Engineer: The target is a TBP interacting domain protein from Aspergillus, possibly just one domain of it: MDKEIQRLQEELRSLKEREKKAQAELALLCATPLLSELRSEVLSLEEETGTLSASVAQAQGEDSVQVSAQEKAEVIRDWKFWQRQASVRGEICRDLWRKCSETLPEDMTREELWVWRGLF

The starting design is a 63-residue minibinder: PSPRELAELINRSIDELAATFEPGDPEIERRAEEAKRLVSEAGDKDKISELIRALPEIIKLFQ

Folding the sequences together gives this model.
């Protein structure tokens, strides 16, 4: 009877340690910026930049406004092109992962495969 | 897939990744060459697992 209680107490302690480690790992992941969060921040900065450009153009007058609007449009077009290129890079990496996961090597650990999930 | 087939797939994907950057960028060309060297080193071991282990480092070259 005492051996069963000691075993349960040790198992409880082990579970608490695993929970503490899992919570610390979760907190680390939550503190790391995700690509989706970075994309949202970029979109917000783009909107803020557009608002500031309009305010500056209103303060400066007509010729400055026309050049600023044209420069803004070119910057946004270029930014969207490169943002799409970055999305294409993500698609290439996900396709590689999908093809690799069709035949998982027997000598790879779950931790190595978990790193792969973190890249996407 | 065989280790050779996987290495060829990764090399094609390296070319596709490099193509998503500014054409003629010497830094990207250098990174693509380094990535292909990593594929060759892992491919010499003739094991799929070694190629898969090299993939994270290869992908980081294009981030």
């Amino acid at each position: 009877m005492d051996k069963e209680i000691q075993r349960l107490q040790e198992e409880l302690r082990s579970l608490k340690e695993r929970e503490k480690k899992a919570q610390a790992e979760l907190a680390l992941l939550c503190a790391t910026p995700l690509l989706s969060e970075l994309r949202s921040e970029v979109l917000s900065l783009e909107e803020e930049t557009g608002t500031l450009s309009a305010s500056v153009a209103q303060a400066q007058g007509e010729d400055s406004v026309q050049v600023s609007a044209q420069e803004k449009a070119e910057v946004i077009r270029d930014w969207k092109f490169w943002q799409r290129q970055a999305s294409v890079r993500g698609e290439i990496c996900r396709d590689l992962w999908r093809k690799c996961s069709e035949t998982l090597p027997e000598d790879m650990t779950r931790e190595e495969l978990w790193v792969w999930r973190g890249l996407f | 897939p065989s280790p050779r087939e996987l290495a060829e797939l990764i090399n094609r994907s390296i070319d596709e990744l490099a193509a998503t950057f500014e054409p003629g960028d010497p830094e990207i060309e250098r990174r693509a060459e380094e990535a292909k060297r990593l594929v060759s080193e892992a491919g010499d071991k003739d094991k799929i697992s070694e190629l898969i282990r090299a993939l994270p480092e290869i992908i980081k070259l294009f981030q």

Where does it sit?

Analyst: Its first and third helices lie against a largely helical stretch of the target, from Trp82 to Phe120. The site mixes nonpolar residues, such as Leu96 and Trp116, with charged ones, such as Arg89 and Glu112. Every structure and effect on binding here is a computed estimate, not a measurement.

Engineer: What does E16F/F62E do to the binder?

Analyst: It is predicted to weaken binding greatly. Originally, Glu16 in the first helix grazes the target's Ile92, and Phe62 in the third grazes Arg89. The variant has no reliable pose, and such light contacts do not explain the loss.

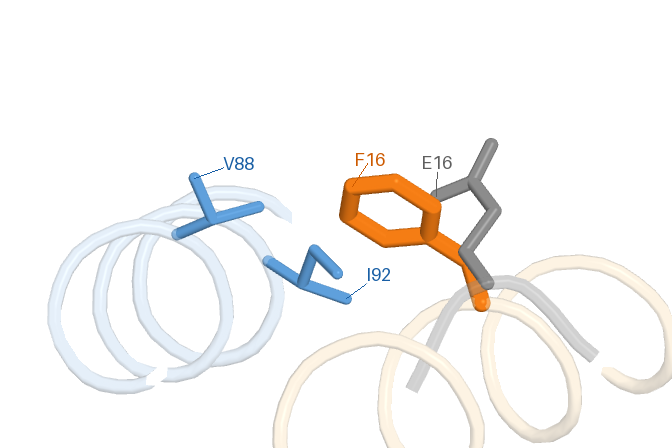
E16F near the target's Val88 and Ile92, overlaid on the earlier pose, with the old side chain gray, the new one orange and target residues blue. In every panel, a dashed line is a polar contact in that particular model; the text follows the consensus of the predictions, so the two can differ.

Engineer: And L6M/F21L?

Analyst: Predicted affinity falls sharply. Leu6 only brushes the target's Cys100, while Phe21, in the loop after the first helix, rests against Arg89. An aromatic face suits arginine's flat charged group, so losing it may matter, but the pose is uncertain and either mutation could be responsible.

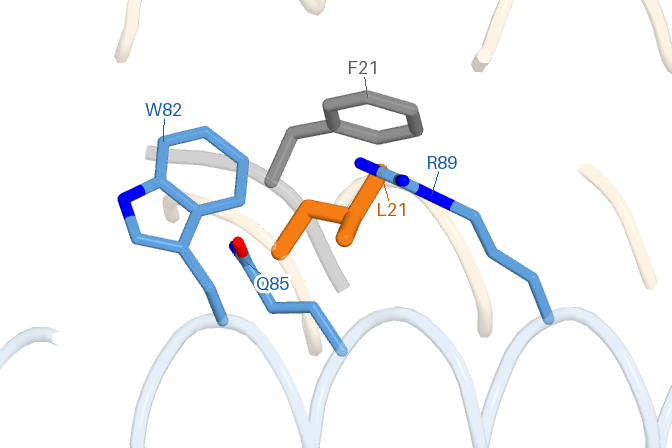
F21L with the target's Trp82, Gln85 and Arg89.

Engineer: What about E22F, in the same loop?

Analyst: It scores far below the starting design. Glu22 lies against the target's Trp82. Although phenylalanine could in principle stack there, no dependable pose emerges, perhaps because the loop accommodates a bulky ring poorly.

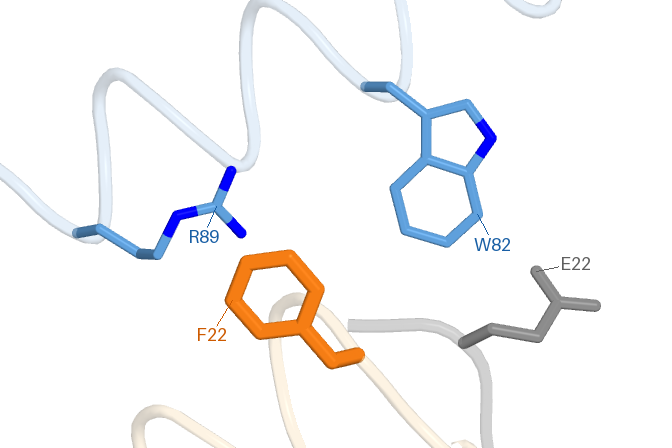
E22F overlaid on the earlier pose, beside the target's Trp82 and Arg89.

Engineer: How does T20I/R53E fare?

Analyst: It is far inferior by the score. Thr20, in the first helix, touches the target's Val88 and hydrogen-bonds to Arg89 through both side chain and backbone. Arg53, in the third, forms salt bridges with Asp107 and Glu112. The variant cannot be placed reliably. Removing the hydroxyl and facing acids with an acid are both plausible causes.

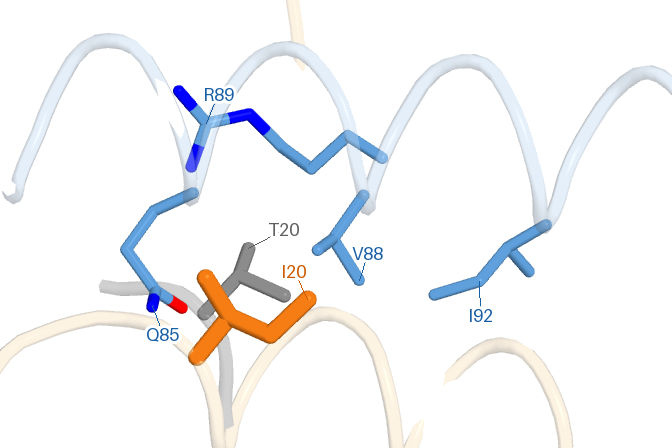
T20I overlaid on the earlier pose, among the target's Gln85, Val88, Arg89 and Ile92.

Engineer: What happens with T20R/F21R?

Analyst: Predicted affinity drops steeply, and the pose is unresolved. Both original residues contact the target's Arg89, so I suspect that long, positive replacements crowd and repel it.

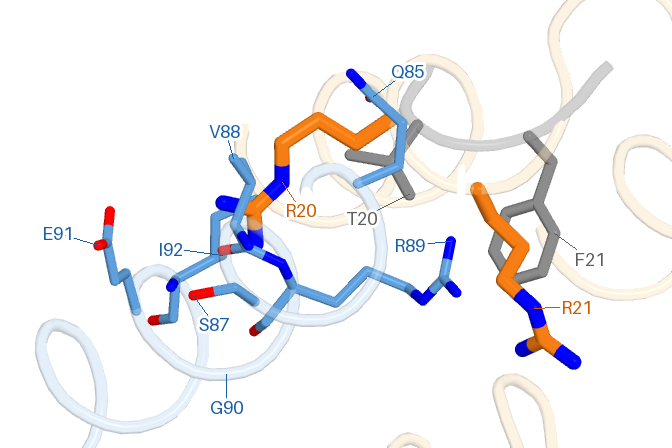
T20R/F21R overlaid on the earlier pose, near the target's Gln85, Val88, Arg89 and Ile92.

Engineer: And L55F, in the third helix?

Analyst: It is predicted to weaken binding. Leu55 sits against the target's Trp116. Phenylalanine is also nonpolar but may be too large for that space, though no trustworthy pose shows this.

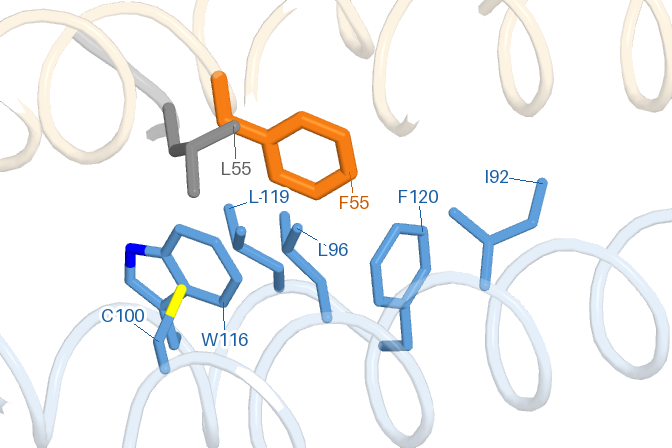
L55F with the target's Leu96, Cys100, Trp116 and Leu119.

Engineer: What does I10V change?

Analyst: The score is essentially level. Isoleucine and valine at this first-helix position both just graze the target's Leu96, so the missing carbon seems to matter little. The starting design remains the working design.

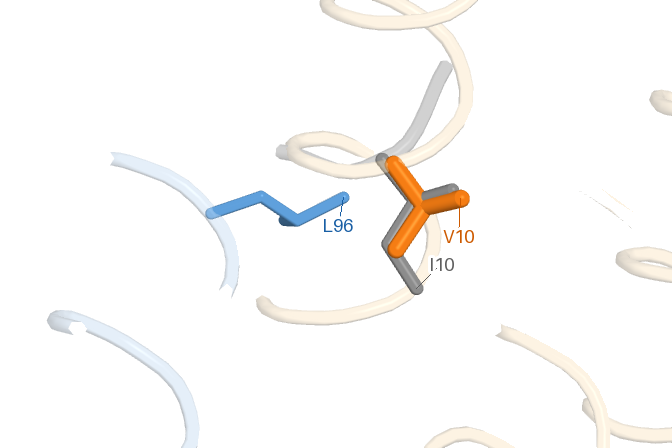
I10V beside the target's Leu96.

Engineer: What about E22P/E50D?

Analyst: It is predicted to strengthen binding greatly and becomes the working design. Pro22 lies against the target's Trp82, as glutamate did, while position 50 in the third helix has no lasting target contact either way. Elsewhere, Leu17 gains the target's Cys93, Ile52 loses Met108 and Ile59 loses Trp116. Proline may stiffen the loop and fit the tryptophan face compactly, but neither mutation appears alone, so the credit belongs to the pair.

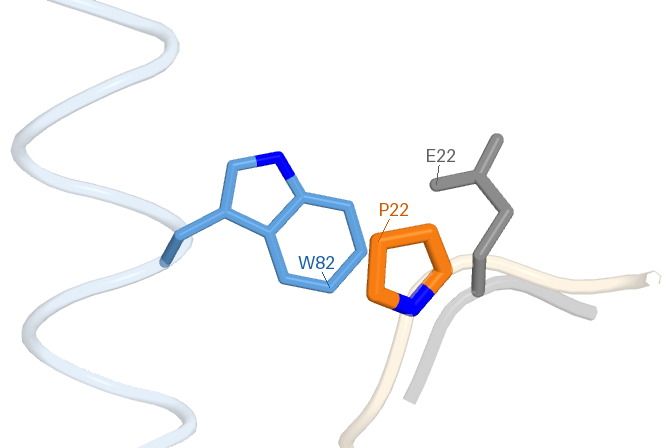
E22P beside the target's Trp82.

Engineer: And K60R on that design?

Analyst: Predicted affinity hardly moves. Lys60, in the third helix, has no steady partner in this comparison, whereas arginine reaches the target's Leu119. The extra contact brings no clear benefit, so lysine stays.

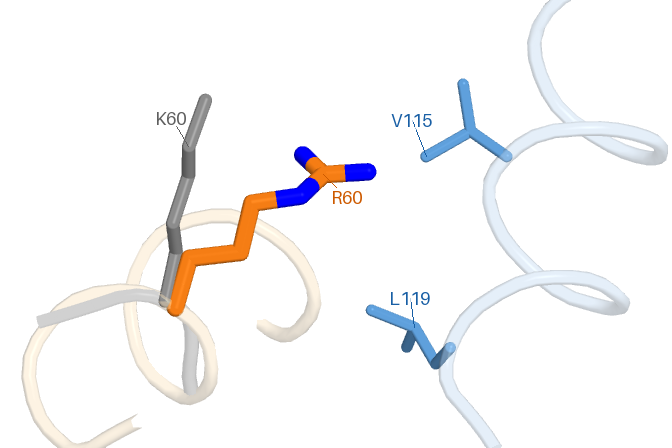
K60R with the target's Val115 and Leu119.

Engineer: How does L17A compare?

Analyst: It scores above the working design and replaces it. Leu17, in the first helix, presses on the target's Arg89, Ile92 and Cys93, while alanine only skims Arg89 and Ile92. The binder's terminal Gln63 also gains a hydrogen bond to the backbone of Leu119. Perhaps the smaller side chain lets the binder settle more comfortably.

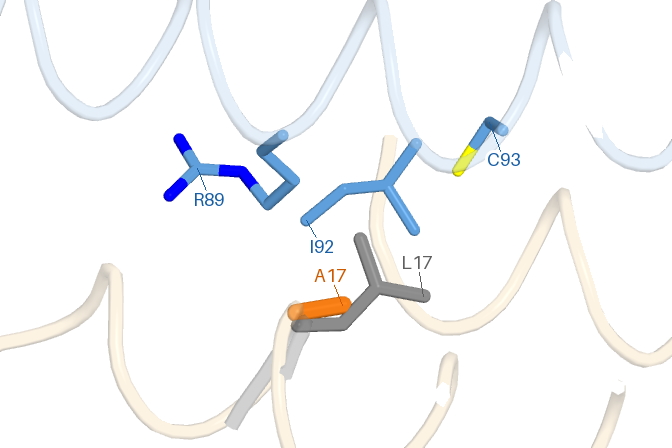
L17A with the target's Arg89, Ile92 and Cys93.

Engineer: What follows from E16Q/Q63F?

Analyst: Predicted affinity falls a long way. Gln16 grazes the target's Ile92 just as glutamate does. Phe63 trades the hydrogen bond to Leu119 for contact with Arg89 and Cys93. The third helix changes partners too: Ile52 gains Met108 and a hydrogen bond to Trp116, but Leu55 loses Leu96, Pro56 loses Trp116 and Lys60 loses Leu119. That rearrangement may be the cost, though the mutations cannot be separated.

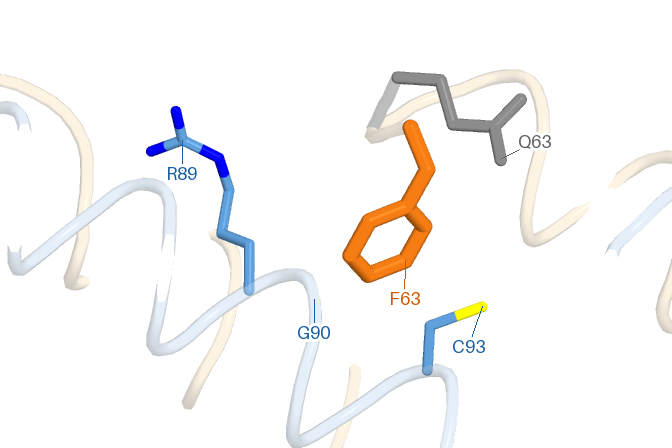
Q63F near the target's Arg89, Gly90 and Cys93, with the old binder overlaid on the new pose.

Engineer: And F21Y/I52W?

Analyst: The pair is much inferior by the score. Tyr21 keeps its contact with the target's Arg89 and adds a hydrogen bond. In the third helix, Ile52 nestles against Cys100, Leu104, Pro105 and Trp116; tryptophan retains these, reaches Trp97 and Met108, and hydrogen-bonds to the Cys100 backbone. Ile59 exchanges the target's Phe120 for Trp116. The interface looks richer, so the contacts offer no clear explanation.

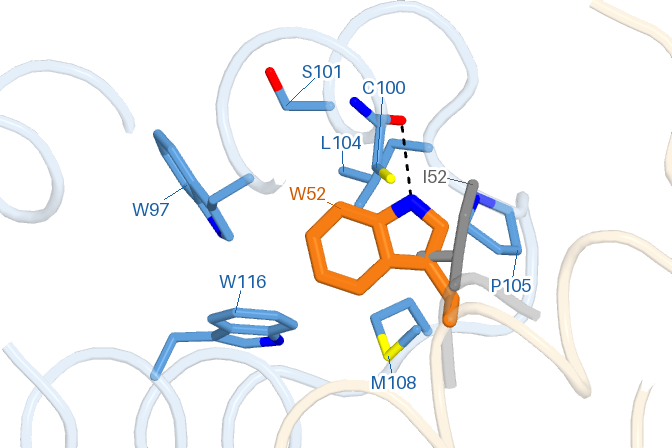
I52W among the target's Trp97, Cys100, Leu104, Pro105, Met108 and Trp116.

Engineer: What does T20P do?

Analyst: It is predicted to weaken binding severely, leaving no credible pose. In the working design, Thr20 fits against the target's Gln85, Val88 and Arg89. Proline lacks the hydroxyl that bonds to Arg89 and may also distort the helix.

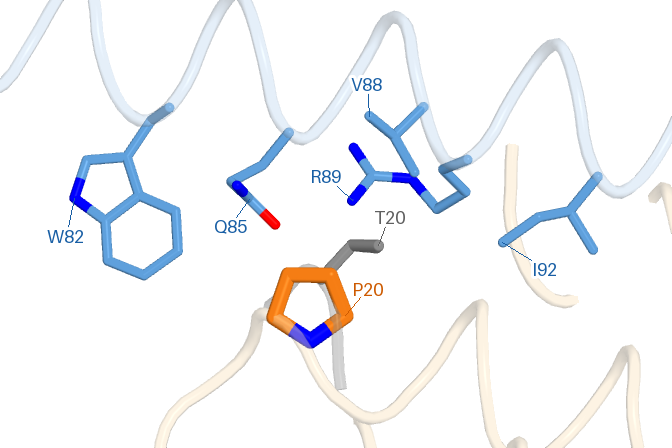
T20P overlaid on the earlier pose, near the target's Gln85, Val88 and Arg89.

Engineer: And T20R by itself?

Analyst: It scores far below the working design, again without a settled pose. Here the mutation at position 20 is enough to cause the loss. Every replacement there removes threonine's hydroxyl, which suggests that the target's Arg89 favors a small hydrogen-bonding partner.

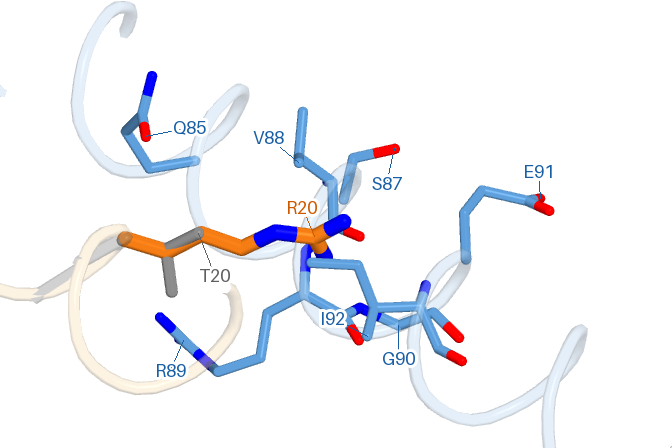
T20R overlaid on the earlier pose, near the target's Gln85, Val88, Arg89 and Ile92.

Engineer: How about P56M/Q63L?

Analyst: Predicted affinity drops heavily. Pro56, in the third helix, sits against the target's Val115, Trp116 and Leu119. Methionine may be too long there, and leucine cannot reproduce Gln63's side-chain hydrogen bond to Leu119. With the pose uncertain, both remain guesses.

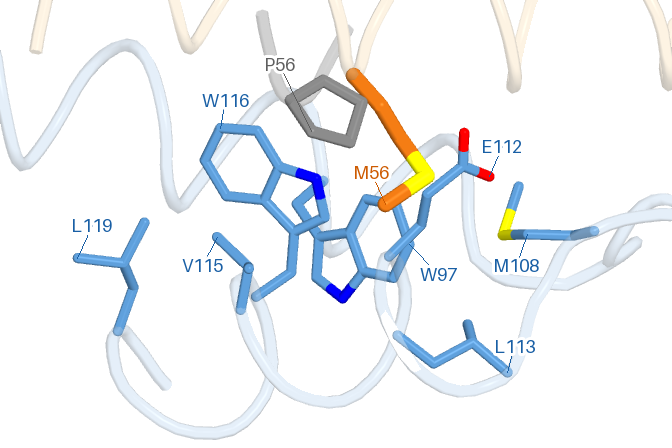
P56M with the target's Glu112, Val115, Trp116 and Leu119.

Engineer: What about L55I/I59Y?

Analyst: It is far inferior by the score and has no convincing placement. Leu55 contacts the target's Leu96, Cys100 and Trp116, and Ile59, a helical turn along, contacts Cys93 and Phe120. Tyrosine might bring too much bulk and polarity to this nonpolar patch, but the reshaping at position 55 could also contribute.

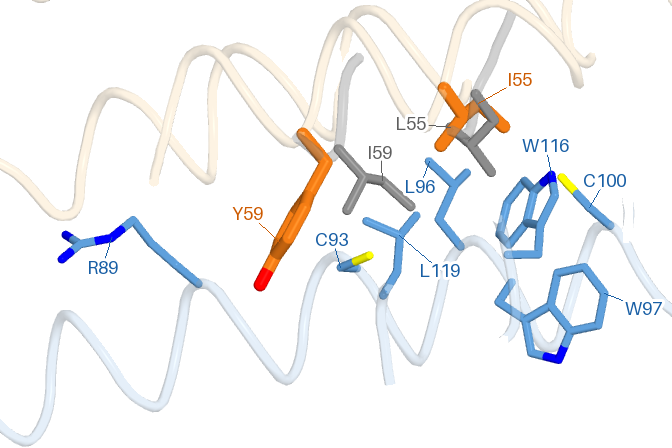
L55I/I59Y with the target's Cys93, Leu96, Cys100 and Trp116.

Engineer: And F21R/Q63A?

Analyst: This is predicted to weaken binding markedly. It puts a positive charge where Phe21 meets the target's Arg89 and removes the amide that bonds to Leu119. Either could hurt, and no reliable pose distinguishes them.

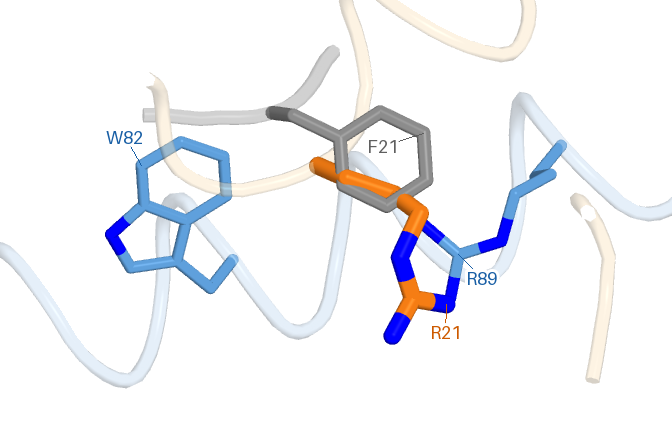
F21R beside the target's Trp82 and Arg89.

Engineer: What does I52L do?

Analyst: It scores far below the working design. Leucine keeps the target's Cys100 and Pro105 and picks up Met108, but loses Leu104 and Trp116. The binder's Ile59 also loses Phe120, as it does in the Trp52 variant. These isomers differ only in branching, so this spot appears to select for shape as well as hydrophobicity.

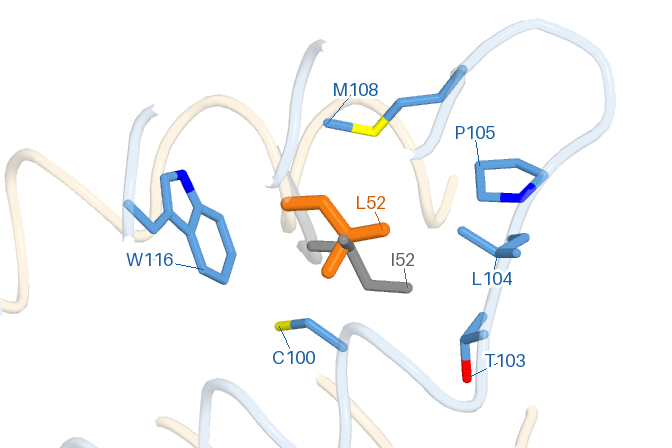
I52L with the target's Cys100, Leu104, Pro105, Met108 and Trp116.

Engineer: And P1M/L55V?

Analyst: It is superior by the score and becomes the working design. Pro1 has no steady contact at this stage, and methionine just brushes the target's Lys99. Val55 keeps Leu96 and Trp116 but gives up Cys100, as does Ile52, while Glu16 now rests on Ile92. Less bulk at position 55 may ease the fit, consistent with the phenylalanine result, though Met1 could share the credit.

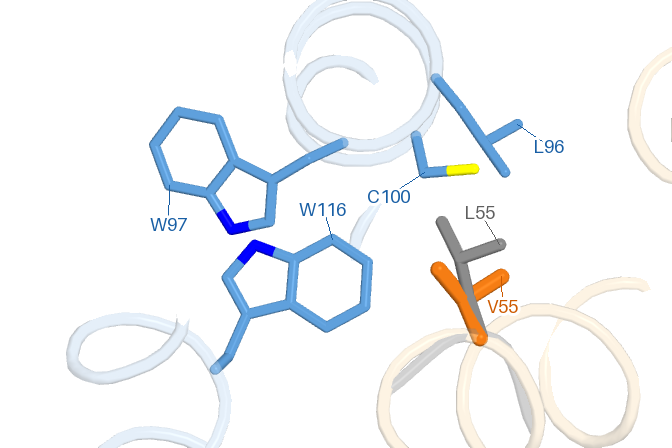
L55V with the target's Leu96, Trp97, Cys100 and Trp116.

Engineer: Which design comes out best overall?

Analyst: The one carrying P1M/L17A/E22P/E50D/L55V, which scores far above the start and has a confidently predicted interface: MSPRELAELINRSIDEAAATFPPGDPEIERRAEEAKRLVSEAGDKDKISDLIRAVPEIIKLFQ

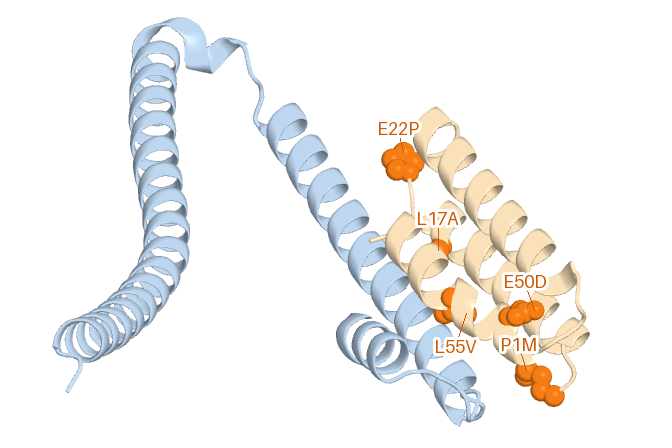
The final complex, with the target pale blue, the binder pale orange and side chains that differ from the start as orange spheres.

Engineer: So what does this target want from a binder?

Analyst: Around the target's Arg89, the predictions favor the small, hydrogen-bonding Thr20 and a small residue at position 17. Phe21 stays against that arginine and Pro22 against Trp82, although their individual contributions are not isolated. The binder's Leu9, Ile10 and Ser13 cover the target's Leu96.

Along the third helix, the predictions favor aliphatic side chains of modest size: Ile52, with its particular branching, by the target's Leu104 and Pro105; Val55 and Pro56 on Trp116; and Ile59 by Cys93 and Phe120. The best design also keeps Arg53 paired with the target's Asp107 and Glu112, and Gln63 bonded to the Leu119 backbone, though changes to those come only in pairs.

The predictions argue against phenylalanine at positions 22 and 55, leucine at 52, positive charge facing Arg89, and giving up Thr20. On this surface they favor a close fit over added bulk or extra contacts.